Substitutions in an antibody Fv against a bacterial BON domain-containing protein

The target was a bacterial BON domain-containing protein: MDQKENQTDLKITQQIRQSVMADGSLSFTAKNVKIITAGGKVTLRGPVKTDAERSAIEAAARKVAGVSQVDNQIEVKK

The starting Fv, with VH and VL each numbered sequentially, was: VH: QVQLKQSGPGLVQPSQSLSITCTVSGFSLTKHRMHWVRQSPGKGLEWLGVIDQIGNTEYNTPFTSRLSINKDNSKSQVFFKMNSLQSNDTAIYYCARQDNFGDISLDYWGQGTLVTVSA VL: DILLTQSPVILSVSPGERVSFSCRASQSIEDFLHWYQQRTNGSPRLLIKYASDLVDGIPSRFSGSGSGTDFTLSINSVESEDIADYYCQQGYEVPYTFGAGTKLELK

Predicted complex (target, then binder):
Amino acid sequence: MDQKENQTDLKITQQIRQSVMADGSLSFTAKNVKIITAGGKVTLRGPVKTDAERSAIEAAARKVAGVSQVDNQIEVKK
Amino acid sequence: QVQLKQSGPGLVQPSQSLSITCTVSGFSLTKHRMHWVRQSPGKGLEWLGVIDQIGNTEYNTPFTSRLSINKDNSKSQVFFKMNSLQSNDTAIYYCARQDNFGDISLDYWGQGTLVTVSA
Amino acid sequence: DILLTQSPVILSVSPGERVSFSCRASQSIEDFLHWYQQRTNGSPRLLIKYASDLVDGIPSRFSGSGSGTDFTLSINSVESEDIADYYCQQGYEVPYTFGAGTKLELK
């Protein structure tokens, strides 16, 4: 699944990416999360090291204007 | 156009240090992570480390004691320094850009710097 | 560390033939698998990201498939310019790792 070129969805993905990249508490692995926005629904994929990282990335996505749903498919891998 | 230009080839004596400068154009180092990868006959392609947008680094475990990656955003330069080189460090060293927008891959690479550690 | 095993070591084919490259991961990496081409004296060139997403500017004869542990790169009609080494790379977790490569030759 790849990001479609809808301008509103692209802006949402960019804002989530910026927030995740700025979060110094996230590991380098967690900062590589795949973010896909389609019609305001955000899908999050990839590994993180802790439940706290998984929750932090979801929270970052939910704060962005225009997000209606978050499908958190992030896996916690120690 | 995106370009990554590396400082030229090097001959290094055993136990000495290696320094390579990667000068970038066509994008800002404040928006992309930069990686270093080397390629040798014995180990193939080997990821060495990364520097992120705000200057934090992560190194592959075997290199943590002797590798330092730094950058100067205003000069568009990334600096690679590795100490205590041995003959098995002979390789082509690459800087590479991580795609920042939605896709996490190494989309542009420098031309490579051949480094030879004399026997 | 995640090991990527590429097979075969060498593919020798005639122009116009379909060819496939195999990459297997030592654990699931979902679709966080990228493919690179490296021509003689060249730097790696990104072909496919996330197992199946063709990079802009790469010819449509290239395609990728797979998820989890088994991945395939295919060229549906090999051209002489495709003579190169091909590498897979996982972007799932640090440290990133590469396969040992598959060399494509033409007869």
């Amino acid at each position: 699944m790849d990001q479609k070129e809808n301008q509103t969805d692209l802006k949402i993905t960019q804002q989530i990416r910026q927030s995740v990249m700025a979060d110094g508490s996230l590991s380098f692995t967690a900062k590589n999360v795949k973010i896909i926005t389609a019609g305001g629904k955000v899908t999050l994929r990839g590994p993180v090291k802790t439940d706290a990282e998984r929750s932090a990335i979801e929270a970052a996505a939910r704060k962005v204007a225009g997000v209606s749903q978050v499908d958190n498919q992030i896996e916690v891998k120690k | 156009q995106v370009q990554l230009k590396q400082s030229g080839p090097g001959l290094v004596q055993p136990s000495q240090s290696l320094s390579i400068t990667c000068t970038v154009s066509g994008f800002s180092l404040t928006k992309h992570r930069m990686h270093w990868v080397r390629q040798s006959p014995g180990k193939g392609l080997e990821w060495l480390g990364v520097i992120d947008q705000i200057g934090n680094t992560e190194y592959n475990t075997p290199f943590t004691s002797r590798l330092s990656i730094n950058k100067d955003n205003s000069k568009s330069q990334v600096f690679f320094k590795m100490n205590s080189l041995q003959s098995n460090d002979t390789a082509i060293y690459y800087c590479a850009r991580q795609d920042n927008f939605g896709d996490i891959s190494l989309d542009y690479w420098g031309q490579g710097t051949l480094v030879t550690v004399s026997a | 560390d995640i090991l990527l095993t590429q097979s075969p070591v060498i593919l020798s084919v005639s122009p116009g033939e379909r060819v496939s490259f195999s990459c297997r991961a030592s654990q699931s990496i979902e679709d966080f698998l990228h493919w690179y081409q490296q021509r003689t004296n060249g730097s790696p060139r990104l072909l496919i990201k996330y197992a199946s997403d063709l990079v802009d500017g790469i010819p449509s004869r290239f395609s990728g498939s797979g998820s989890g542990t088994d991945f395939t790169l295919s060229i549906n009609s090999v051209e002489s310019e495709d003579i190169a080494d091909y590498y897979c790379q996982q972007g799932y977790e640090v440290p990133y790792t590469f396969g040992a490569g598959t060399k494509l030759e033409l007869k």

All structures and binding effects described here were predicted by computation, and none was measured in an experiment.

Round 1. VH D103R reversed the charge of a CDR-H3 residue that had no consistent contact with the target. Predicted binding was far weaker, and the starting design remained the running best. The complex could not be modelled reliably, so no contacts explain the result, though repulsion from nearby target K34 is one possibility.

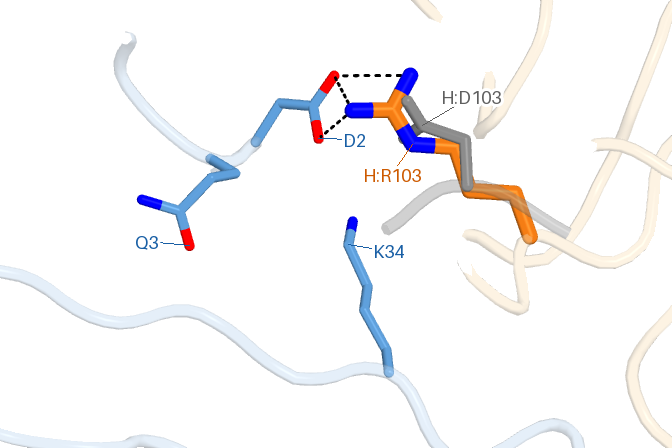
VH D103R near target D2, Q3 and K34, with the old side chain in gray, the new one in orange and target residues in blue. Only one of the repeated predictions is pictured each time, with dashes for its possible hydrogen bonds; the text goes by what most predictions agree on, which may be fewer bonds.

Round 2. VH I104E was paired with VL G91S. The CDR-H3 isoleucine rested against target N32, which the CDR-L3 glycine only grazed. The pair was predicted to be tolerated, without benefit, and was not kept. VH E104 still lay against target N32, while VL S91 made no lasting contact. VH R33 gained a hydrogen bond to the target K31 backbone and VL K49 a salt bridge to target D2, but these brought no net advantage.

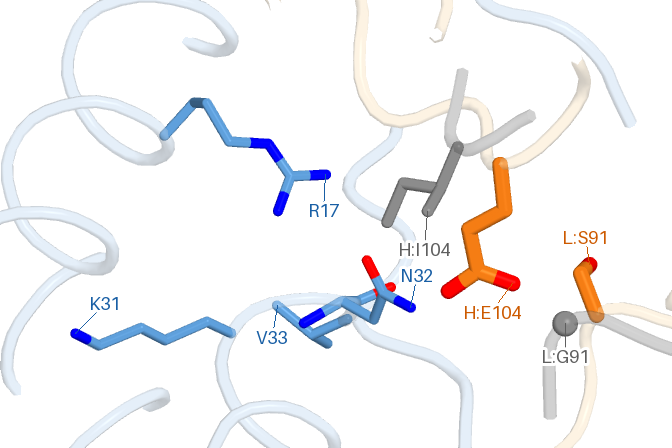
VH I104E and VL G91S with target R17, K31, N32 and V33.

Round 3. VH N56I replaced a CDR-H2 asparagine lying against target F28. Predicted binding was about the same, so the running best stood. Isoleucine met the same ring, suggesting that this contact accepted either a polar or a nonpolar side chain.

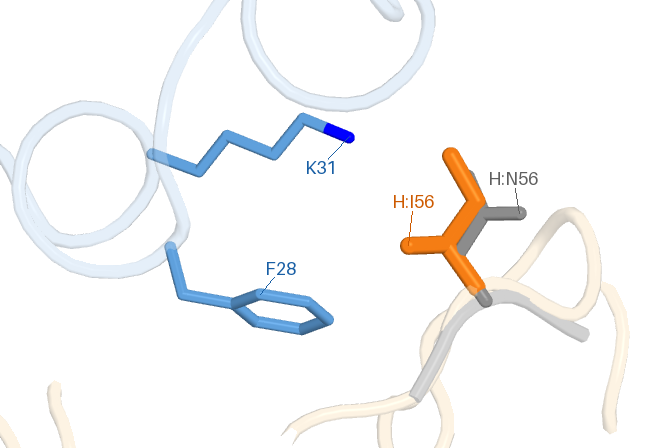
VH N56I with target F28 and K31.

Round 4. VH N56V came with VL Y50R, changing both the asparagine beside target F28 and a CDR-L2 tyrosine that leaned on target K34. The calculation strongly disfavored the pair, which was dropped. No trustworthy binding geometry emerged. An arginine next to a target lysine is the likelier culprit, since VH position 56 had accepted isoleucine, but neither substitution was tested alone.

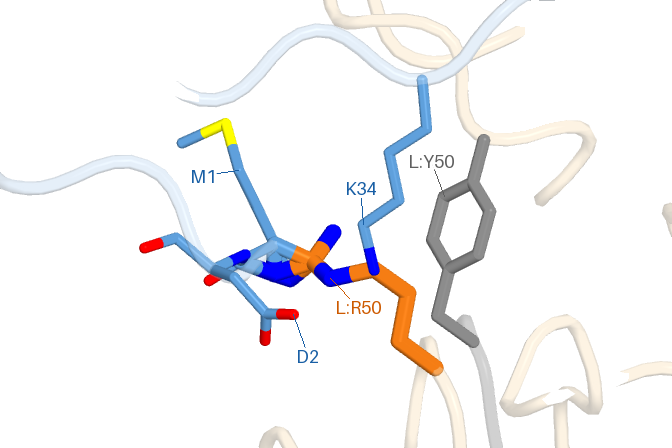
VL Y50R with target M1, D2 and K34.

Round 5. VL D53W put tryptophan in place of a CDR-L2 aspartate that touched target D2, another negative residue. It was predicted to impair binding and was discarded. The tryptophan contacted target D2 and Q3. Removing the charge conflict was apparently not enough, perhaps because a bulky ring suited this polar patch poorly.

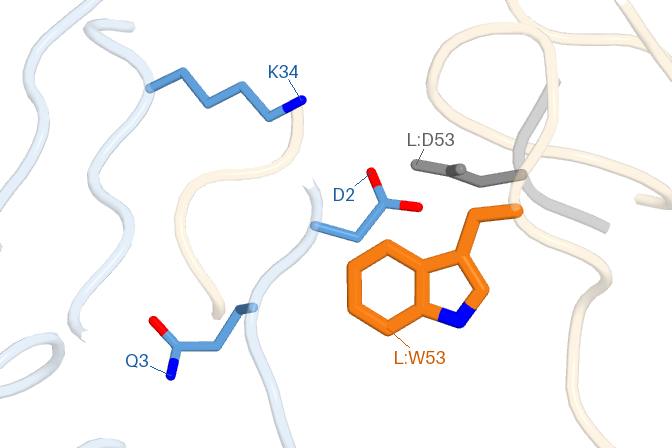
VL D53W with target D2, Q3 and K34.

Round 6. VH I104V shortened the side chain resting on target N32. The modelled interface neither improved nor deteriorated, and isoleucine stayed. Valine preserved the contact, and VL Y92 picked up target K77. In this background, the extra carbon of isoleucine seemed to matter little.

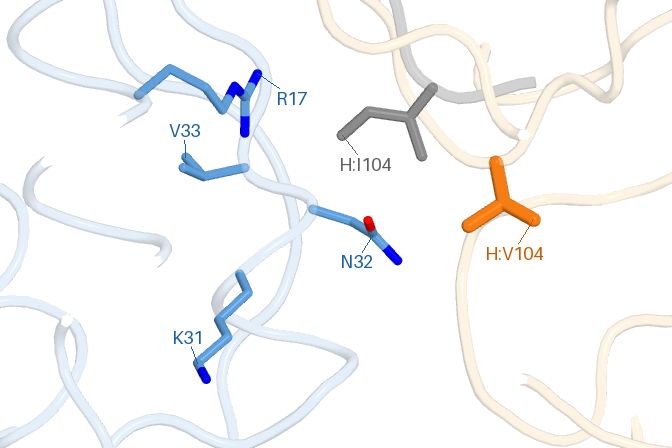
VH I104V with target R17, K31, N32 and V33.

Round 7. VH I104Y placed an aromatic ring at the same position beside target N32. The calculation showed no preference, leaving the running best unchanged. Tyrosine lay against target R17, N32 and V33, and hydrogen-bonded to R17 and to the backbone of the other two. The cost of stripping water from those polar groups may have offset the new bonds.

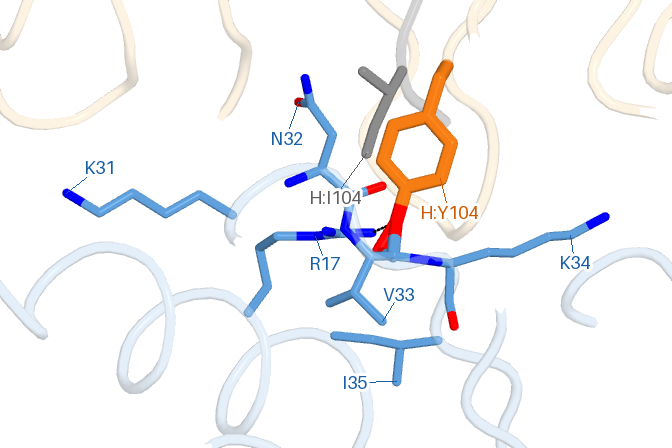
VH I104Y with target R17, K31, N32, V33, K34 and I35.

Round 8. VH T57L changed a CDR-H2 threonine in marginal contact with target F28. It was predicted to be tolerated but no better, and was not adopted. Leucine also only brushed the ring, so it probably buried little extra surface.

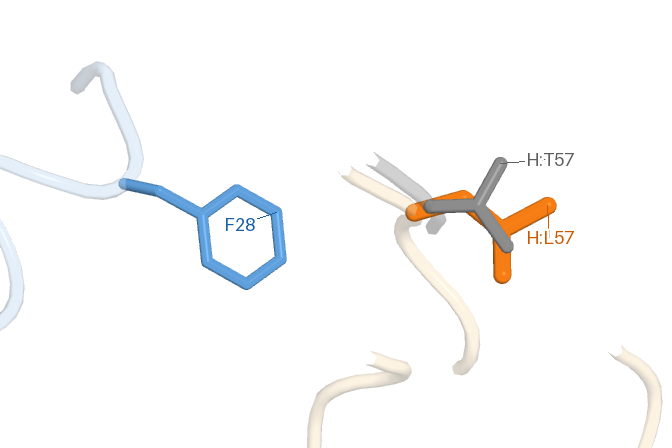
VH T57L with target F28.

Round 9. VH G102S added a small side chain to a CDR-H3 glycine that just reached target R17. Predicted binding hardly moved, and glycine was retained. Serine made the same faint contact, seemingly adding nothing useful, while VH R33 stopped resting against target K31.

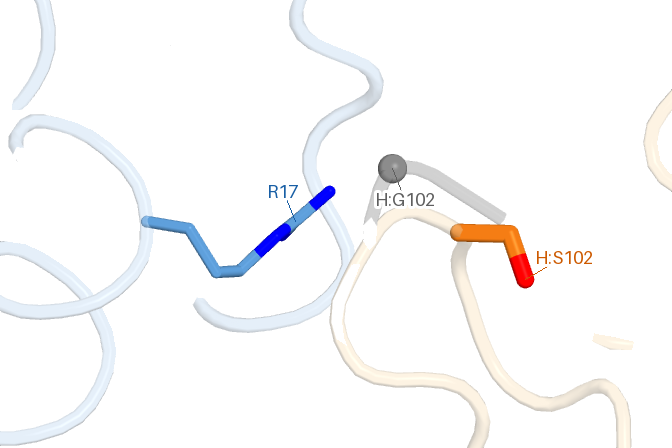
VH G102S with target R17.

Round 10. VL G91I introduced a branched hydrophobic residue where glycine had grazed target N32. The modelled interface improved, and this became the running best. The backbone of VL I91 hydrogen-bonded to target N32, although VH Q98 lost its own bond to that residue. Hydrogen bonds also appeared between the VH G102 backbone and target R17, and between VL Y96 and the target F28 backbone, while VH I104 reached target R17. Gains across both chains suggest that isoleucine settled the CDR3 loops into a better fit, which the smaller serine of round 2 may have been unable to do.

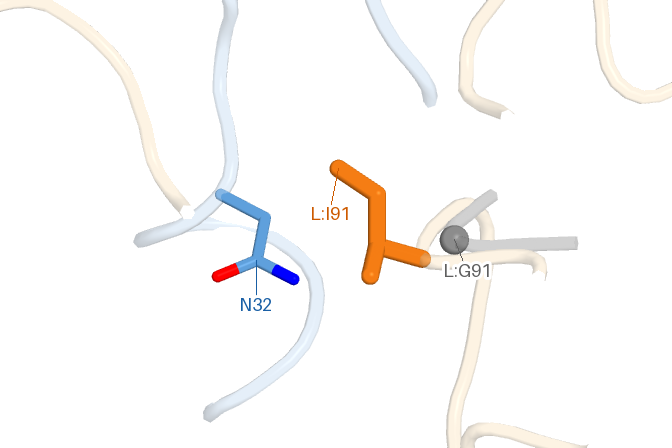
VL G91I with target N32.

Round 11. VH I104T altered the isoleucine that now contacted both target R17 and N32. It was predicted to be damaging and was rejected. Threonine held on to target N32 but lost R17. A new contact between VL Y92 and target K77 did not compensate, nor did the separation of VH R33 from the like-charged target K31. This position had been permissive before VL G91I, so its nonpolar reach may have mattered more in the new arrangement.

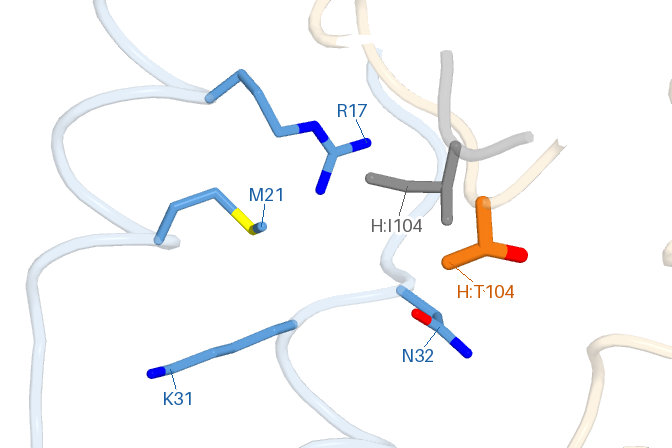
VH I104T with target R17, M21, K31 and N32.

Round 12. VH G102V was combined with VL D53T. The glycine backbone had been bonded to target R17, and the aspartate had sat against target D2. Predicted binding was stronger, and both substitutions joined VL G91I in the running best. Valine kept the backbone bond and added contact with target Q3, while threonine hydrogen-bonded to target D2. VH N56 lost contact with target F28. Unlike the earlier tryptophan, threonine turned a likely repulsion into a polar bond, but its contribution cannot be separated from that of valine.

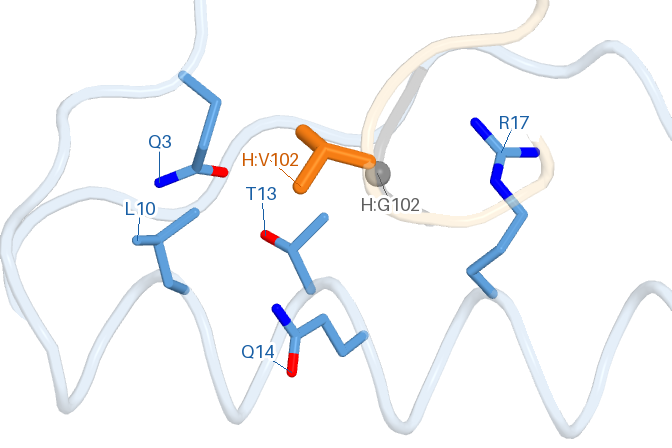
VH G102V with target Q3, L10, T13, Q14 and R17.

Round 13. VL D31Y replaced a CDR-L1 aspartate that formed salt bridges with target K34 and R45 while lying close to the acidic target D2. The modelled interface deteriorated, so aspartate stayed. Tyrosine merely rested on target R45, and the VL V94 backbone lost its hydrogen bond to target T29. Although VH D103 gained a salt bridge to target K34, this basic patch probably still needed the negative charge at VL position 31.

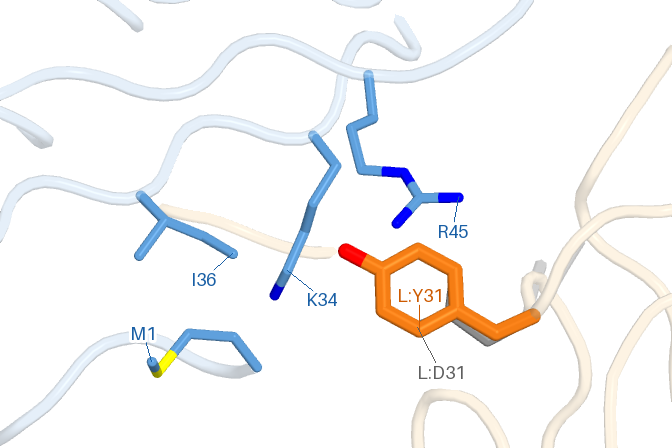
VL D31Y with target M1, K34, I36 and R45.

Round 14. VH I104T was tried on the updated running best, where isoleucine still touched target R17 and N32. The calculation disfavored it, and it was dropped. Threonine again lost target R17, and this time the VH V102 backbone bond to that arginine went too. The repeat supports the idea that isoleucine helped hold CDR-H3 against target R17.

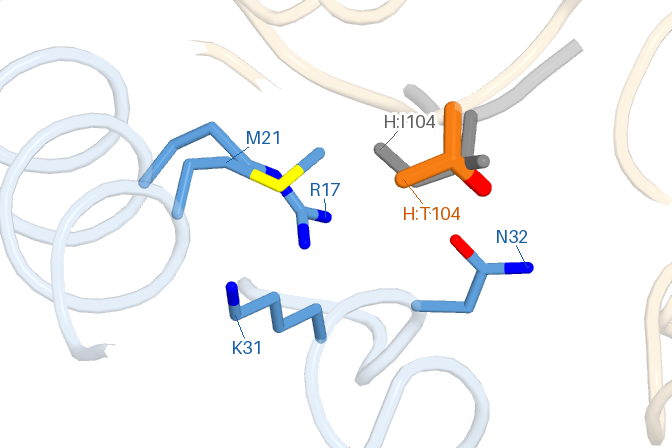
VH I104T beside target R17, M21, K31 and N32.

Round 15. VH R33Q/N100H changed CDR-H1 and CDR-H3 together. The arginine had contacted target M21, F28 and the like-charged K31 and hydrogen-bonded to target N32, while the asparagine had touched target M21. Predicted binding was essentially unchanged, and the pair was not carried forward. Glutamine kept only target M21 and F28, and histidine skimmed target R17. VH N56 regained target F28, and VL D31 no longer sat near target D2. Reduced repulsion may have balanced the lost contacts.

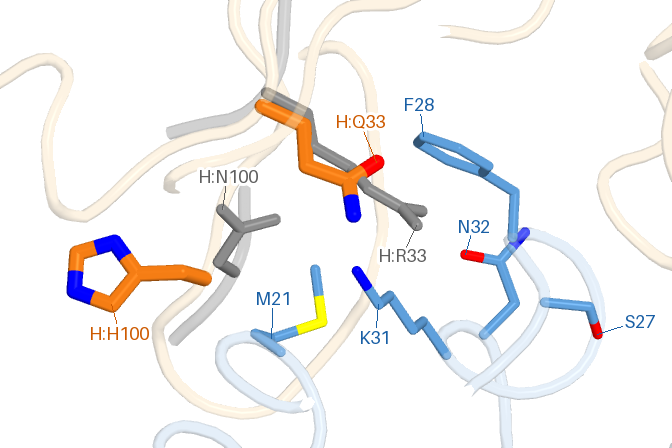
VH R33Q/N100H with target M21, S27, F28, K31 and N32.

Round 16. VH Q98E put a negative charge on a CDR-H3 residue in only faint contact with target M21 and N32. It was predicted to be advantageous and entered the running best. Glutamate itself only grazed target M21, so the benefit was probably indirect. VH N100 gained contact with target R17 and VH I104 with target M21, while VH R33 drew away from target K31 and VH Q53 loosened from target M21. The acid may have repositioned VH R33 and eased its repulsion with the target lysine.

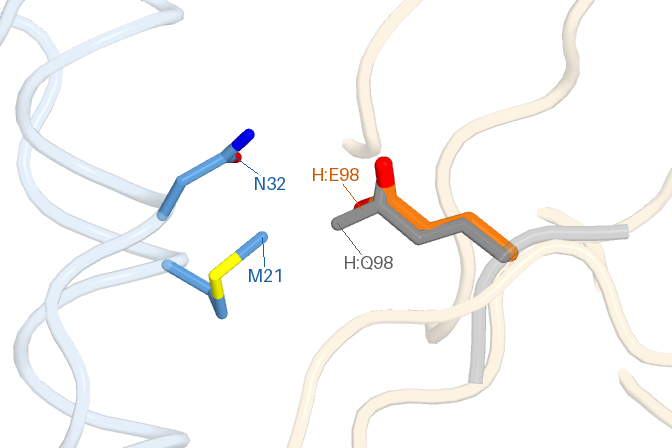
VH Q98E with target M21 and N32.

Round 17. VH Q53L replaced a CDR-H2 glutamine that now scarcely reached target M21. The calculation favored neither version, and glutamine remained. Leucine did settle against the methionine, but that hydrophobic contact appeared to be worth little.

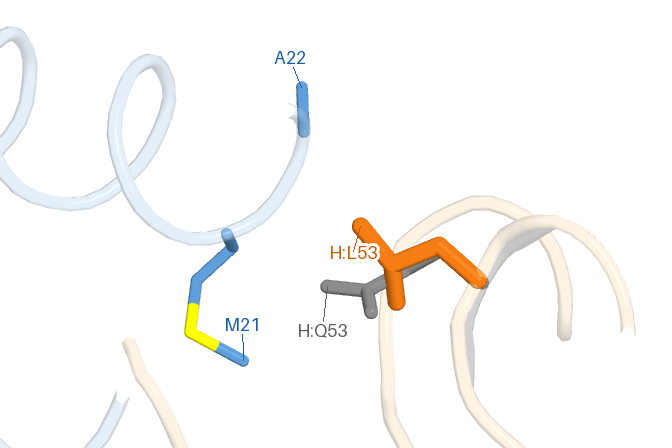
VH Q53L with target M21 and A22.

The best design overall came from round 16 and carried VH Q98E/G102V and VL D53T/G91I. Its interface was modelled with confidence, and its predicted binding was far stronger than that of the starting design.

Its sequence was: VH: QVQLKQSGPGLVQPSQSLSITCTVSGFSLTKHRMHWVRQSPGKGLEWLGVIDQIGNTEYNTPFTSRLSINKDNSKSQVFFKMNSLQSNDTAIYYCAREDNFVDISLDYWGQGTLVTVSA VL: DILLTQSPVILSVSPGERVSFSCRASQSIEDFLHWYQQRTNGSPRLLIKYASTLVDGIPSRFSGSGSGTDFTLSINSVESEDIADYYCQQIYEVPYTFGAGTKLELK

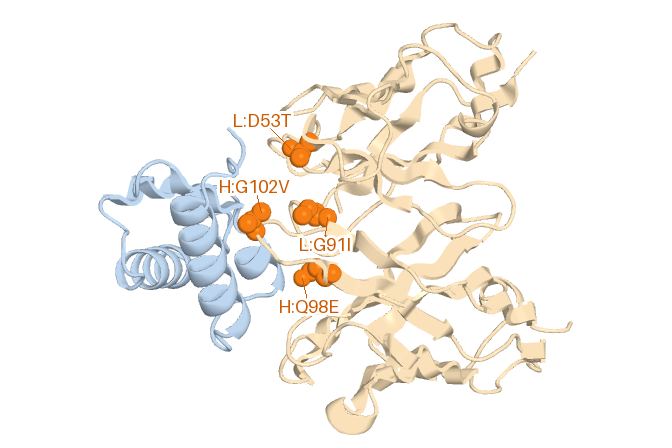
The final complex, with the target in pale blue, the binder in pale orange and side chains changed from the start as orange spheres.

The predictions favor a binder that surrounds target N32 with hydrogen bonds, here from VH R33, VL Y96 and the VL I91 backbone, and covers target F28 with VH R33, V50, D52 and E58. Along the target helix from L10 to M21, they favor nonpolar CDR-H3 side chains: VH F101 on Q14, VH V102 on L10 with a backbone bond to R17, and VH I104 across R17 and M21. Isoleucine at VL 91 and glutamate at VH 98 seem to help mainly by arranging their neighbors.

Around target K34 and R45, the favored pattern is acidic residues (VL E30, VL D31 and VH D103) flanked by aromatics (VL F32 and Y50). Opposite target D2, a small neutral hydrogen-bonding residue such as VL T53 appears suitable, though it was only tested alongside VH G102V.

The calculations argue against adding positive charge near target K34, giving up the acid at VL 31, placing a bulky ring at VL 53, or using threonine at VH 104 once that position reaches target R17. Extra hydrophobicity at VH 53, 56 or 57 offered no predicted gain.